# Sequence changes in a minibinder against a bacterial TIR domain-containing protein

The target is a bacterial TIR domain-containing protein.

Target sequence: MDSINACFISYRHTGADSQQFVQAFVHELKRQLQLWLPNAPVYFDEKGLKVGDQFNEELAFELCRSACMVMFFLPLHFDINHPYCAREYKAMLELEKQRLGAGVADLQNKGLIFPVVYRGADDLPEEIKTCRHYLNFEHLIHERDFKRRECHQELYALSKQISDRYRALTNAGLIQAEPCKSFKFPDLEAIRPWLEGISPIKAFAMPGH

Starting binder sequence: QKKTAEELYEEMYDLMLLYKERAGKEQGKPAESVPSDAFGLKDLRIRVLANPDDPAALDELDKEFAEAQKEFEAAYPAQ

All structures are computer models of the binder with its target, and every outcome is predicted from them rather than measured.

## 1. I46L and N51Y

With I46L and N51Y, predicted affinity is higher than for the starting design, and both changes are kept. In binder helix 2, I46 lies against target F204, whereas L46 rests on target D123 and P200. The new loop tyrosine only grazes target A203. The binder shifts, bringing its M16 against target D122 and its L49 against target I201. Better packing may explain the gain, but neither change can be credited alone.

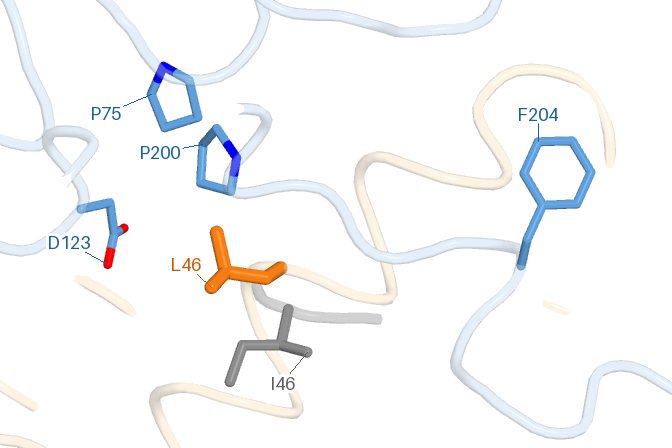
I46L near target P75, D123, P200 and F204, with the old side chain gray, the new one orange and target residues blue. The close-ups each come from a single predicted structure, whose polar contacts are dashed; only those that persist from model to model count as bonds in the text.

## 2. R45E and R47K

The combination of R45E and R47K is predicted to be harmful and is dropped. Binder R45, in helix 2, forms salt bridges with target D122 and D123, while glutamate puts a negative charge beside D123. K47 gains packing against target F204, but binder Y9 and Y13 lose hydrogen bonds to the aspartate pair. Charge repulsion is the likeliest cause.

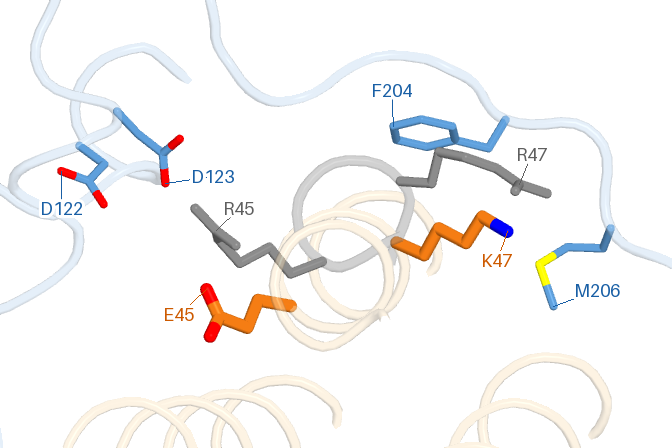
R45E and R47K with target D122, D123, F204 and M206.

## 3. E6Q

E6Q strengthens the modelled interaction and joins the best design so far. This helix 1 side chain moves from target L76 to T14, and binder R47 gains contact with target K202. Glutamine is similar in size to glutamate but uncharged, which may suit a surface with several acidic residues.

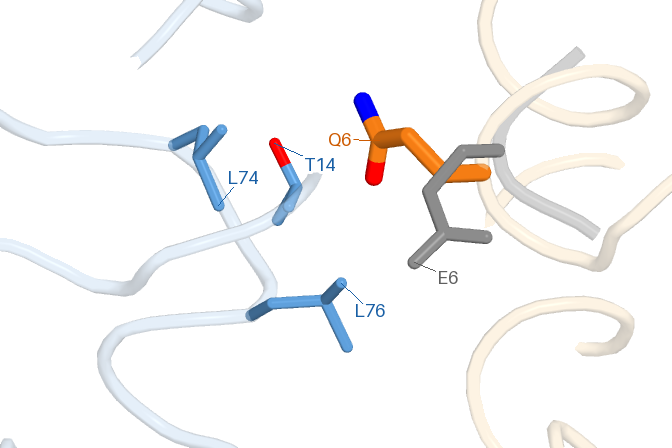
E6Q with target T14, L74 and L76.

## 4. R45L and L61F

The mutant carrying R45L and L61F scores far below the best design so far and is discarded. Leucine cannot replace the arginine's salt bridges to target D122 and D123, and position 61, in helix 3, has no stable target contact before or after. As the binder shifts, its Y9 loses target P75 and the hydrogen bond to D123. The missing positive charge is the more evident explanation, although F61 could disturb the binder's fold.

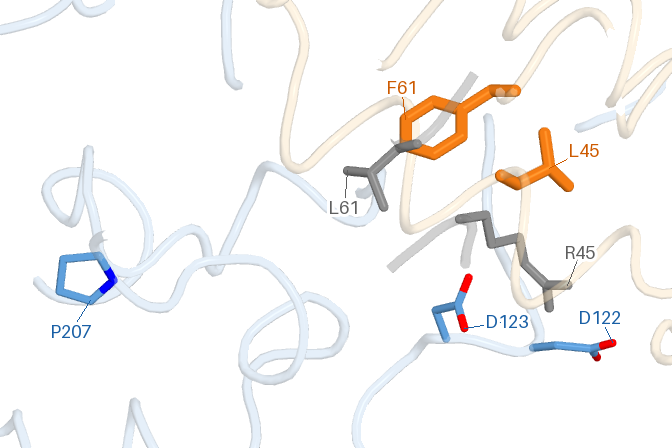
R45L and L61F with target D122, D123 and P207.

## 5. E64L

E64L is predicted to be harmless but brings no clear gain, so it is not kept. Neither side chain at this helix 3 position engages the target. Binder M16 and R47 lose contact with target D122 and K202, respectively, which suggests that those contacts are dispensable.

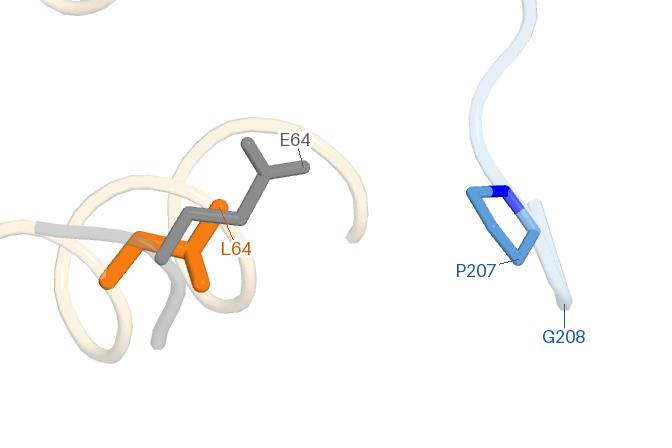
E64L with target P207 and G208.

## 6. D53Y

Predicted affinity is essentially unchanged by D53Y, which is left out. The loop aspartate only brushes target H82, whereas tyrosine hydrogen-bonds to target R12 and D79 and leans against D79. However, the binder moves, and its K42 loses both a salt bridge and a backbone hydrogen bond to target D122. The gains and losses may cancel.

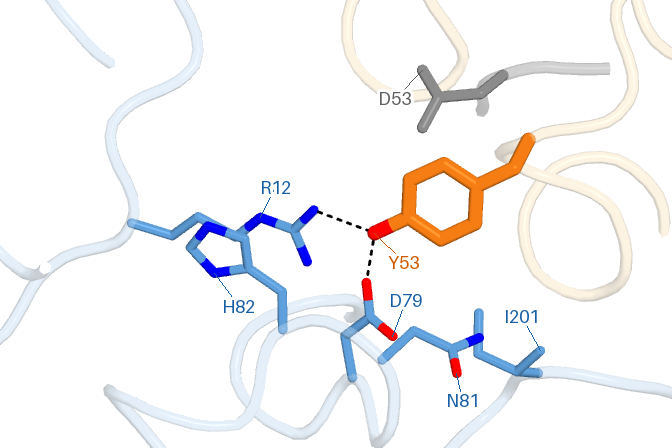
D53Y with target R12, D79, N81, H82 and I201.

## 7. R45M, L46G and E60D

Together, R45M, L46G and E60D are expected to hurt badly, and none is kept. Methionine gives up the salt bridges to target D122 and D123. Glycine removes the leucine's packing against target D123, P200 and K202, and may also loosen helix 2. Position 60, in helix 3, stays clear of the target. The binder shifts, and its Y9 and Y13 lose hydrogen bonds to the aspartates. Either helix 2 change could account for much of the loss.

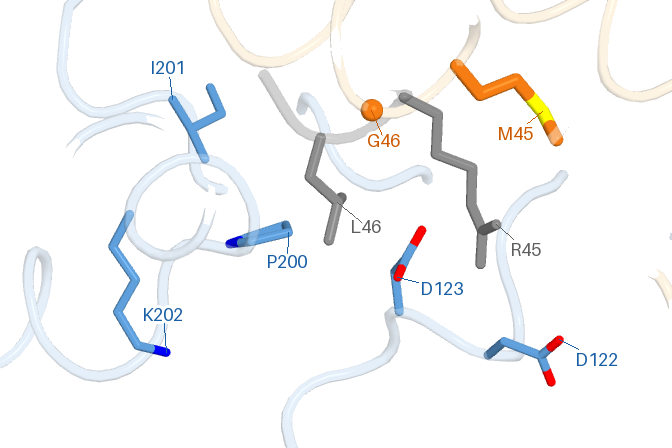
R45M and L46G with target D122, D123, P200, I201 and K202.

## 8. D37E

D37E is predicted to be helpful and is carried forward. Neither acidic side chain in this binder loop contacts the target consistently, and binder L46 and R47 actually lose their contacts with target K202. The contacts do not explain the improvement.

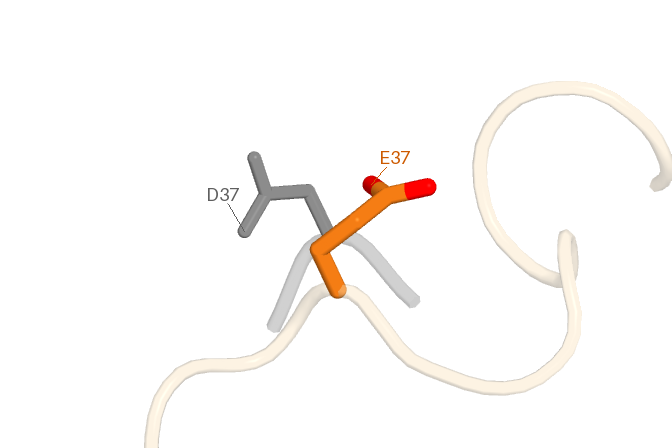
D37E, with no target residue close enough to be drawn.

## 9. Y9V and D43M

The modelled interaction gets much weaker with Y9V and D43M, so both are rejected. Binder Y9, in helix 1, rests against target P75 and D123 and hydrogen-bonds to D123, while binder D43, in helix 2, only skims target F204. The mutant cannot be placed reliably on the target. Valine lacks both the ring and the hydroxyl, making Y9V the likelier cause, though it is not tested alone.

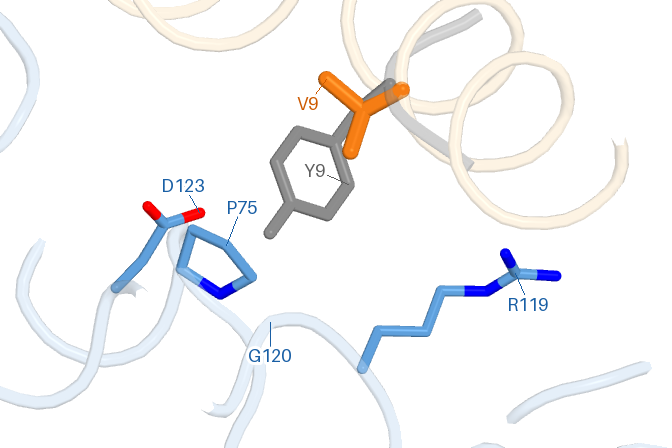
Y9V with target P75, R119, G120 and D123.

## 10. Q6E, Y13Q and L15V

Predicted affinity is far lower with Q6E, Y13Q and L15V, and these helix 1 changes are dropped. No dependable binding position emerges. Q6E reverses an earlier gain, and L15 has no lasting target contact. Binder Y13 has the most to lose: it lies against target R119, G120, D122 and E138, and hydrogen-bonds to E138 and the backbone of A121 and D122.

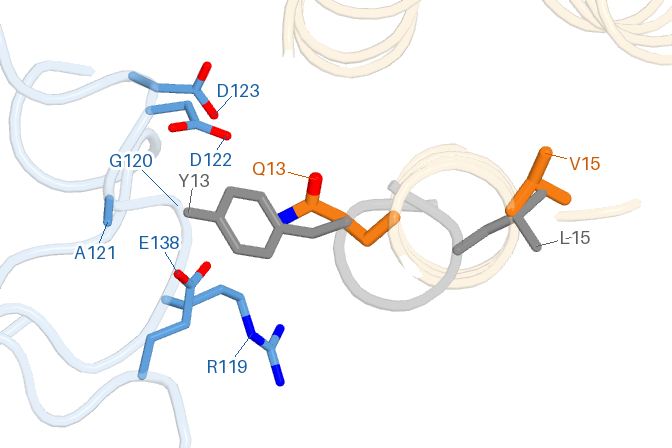
Y13Q and L15V with target R119, G120, A121, D122, D123 and E138.

## 11. D43P, P55E and A66E

The mutant with D43P, P55E and A66E scores above the best design so far and replaces it. Proline gives up the faint contact between binder D43 and target F204, and the helix 3 positions 55 and 66 remain out of contact. An effect on the binder's own shape is possible, but the contacts neither explain the gain nor single out a change.

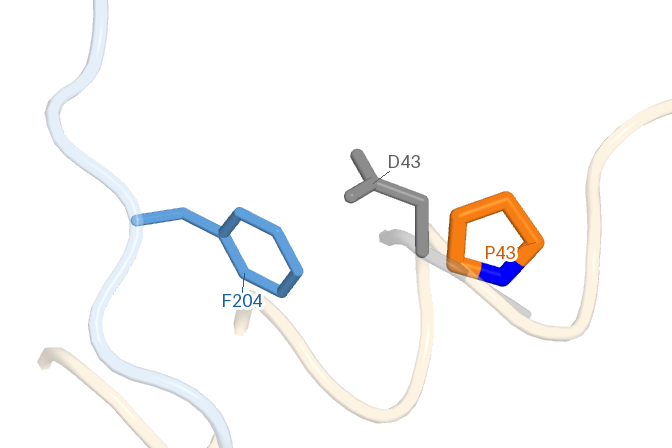
D43P with target F204.

## 12. Y9W and Y51W

Y9W and Y51W together are predicted to be very harmful and are not kept. Binder W9 retains contact with target P75 and a hydrogen bond to D123, and also reaches R119 and G120. Binder Y51 by now lies against target M206 and hydrogen-bonds to the backbone of F204; tryptophan keeps only the packing. Binder L46 also loses target P75 and D123. Crowding by the larger rings or the lost hydrogen bond could be responsible.

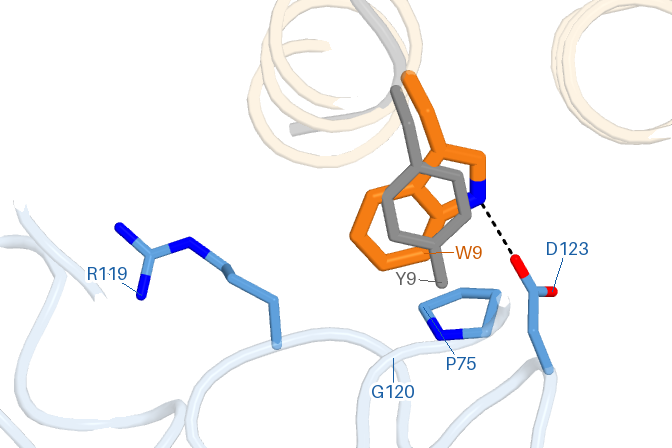
Y9W with target P75, R119, G120 and D123.

## 13. L17I and K42N

L17I and K42N greatly weaken the modelled interaction, and the pair is discarded. In helix 1, isoleucine loses the leucine's contact with target R119. In helix 2, the shorter, neutral asparagine loses the lysine's salt bridges to target D122 and D123 and its hydrogen bond to the D122 backbone. Binder R45 also lets go of D122, and binder Y13 of R119. Weaker charge pairing probably contributes, but the two changes cannot be separated.

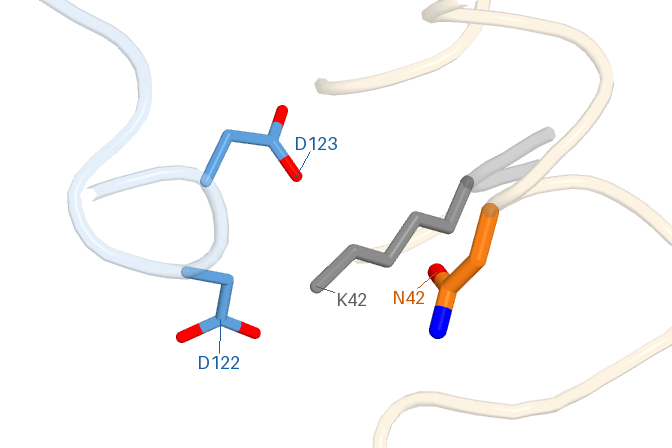
K42N with target D122 and D123.

## 14. Y13Q

On its own, Y13Q makes predicted affinity much lower and is rejected. The model again finds no reliable placement, so this change could by itself explain mutant 10. Glutamine can form hydrogen bonds, but apparently lacks the reach and flat ring needed to lie along target R119 to D122 while bonding to E138.

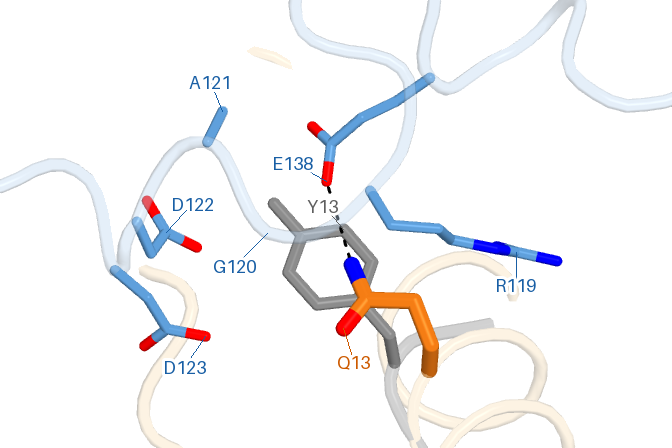
Y13Q with target R119, G120, A121, D122, D123 and E138.

## 15. R45E and A50K

R45E with A50K is expected to hurt severely, and neither is retained. Glutamate again replaces the salt bridges with a like charge beside target D123, while binder position 50 makes only glancing contact with the target around I201, before and after. The binder shifts, and its Y13 and K42 lose hydrogen bonds to the target D122 backbone. Every mutant lacking R45 scores below the design it comes from, which points to the arginine, although each carries other changes.

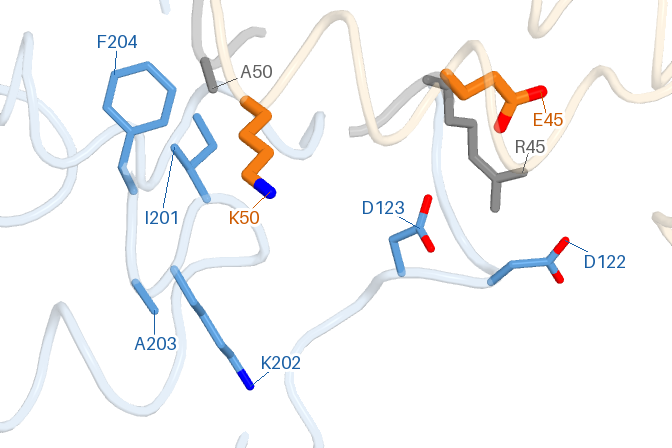
R45E and A50K with target D122, D123, I201, K202, A203 and F204.

## 16. K2P

K2P leaves the modelled interaction about the same and is not adopted. The position lies in the binder's N-terminal loop, where neither lysine nor proline engages the target.

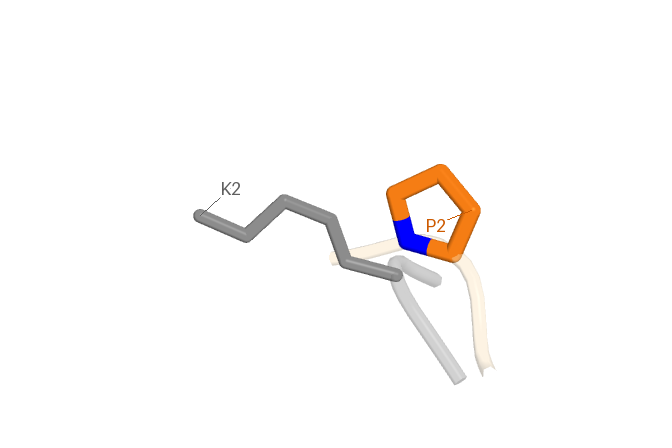
K2P, with no target residue near enough to be shown.

## 17. E60F

With E60F, predicted affinity is lower, so glutamate stays. Binder E60, in helix 3, is only marginally in contact with target M206, and phenylalanine finds no stable partner. The contacts offer no clear reason for the decline.

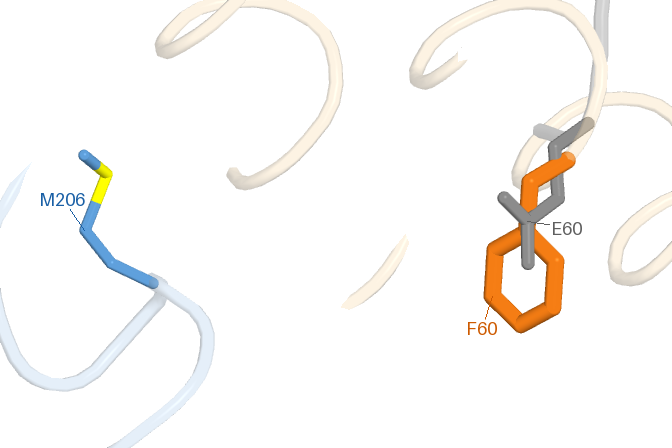
E60F with target M206.

## The final design and what the target favors

The best design overall is mutant 11, carrying E6Q, D37E, D43P, I46L, N51Y, P55E and A66E. Its predicted affinity is far higher than that of the starting design, and its interface is modelled with confidence.

Final binder sequence: QKKTAQELYEEMYDLMLLYKERAGKEQGKPAESVPSEAFGLKPLRLRVLAYPDDEAALDELDKEFEEAQKEFEAAYPAQ

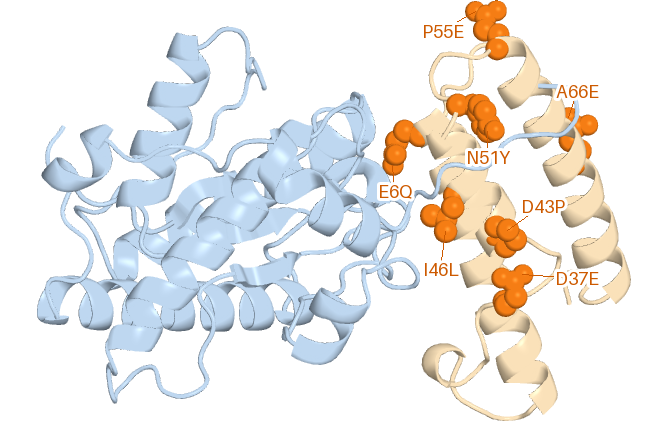
The final complex, with the target pale blue, the binder pale orange and side chains that differ from the start as orange spheres.

The predictions favor a binder anchored on the target loop from R119 to D123. The clearest requirement is tyrosine at binder position 13, supplying ring packing and hydrogen bonds to that loop and to target E138. Grouped changes also support tyrosine at position 9, against target P75 and D123, and long, positive side chains at 42 and 45, facing target D122 and D123.

Around this center, the favored model has neutral glutamine at binder position 6 beside target T14, and binder D14 and L17 against target R119. Binder L46 and L49 cover the nonpolar patch of target P75, L76, P200 and I201, and binder Y51 meets target F204 and M206.

The predictions argue against shrinking or enlarging the contacting tyrosines, placing neutral or acidic residues at 42 or 45, and using glycine at 46 or phenylalanine at 60. New peripheral contacts appear to offer little when they cost interactions with target D122 and D123.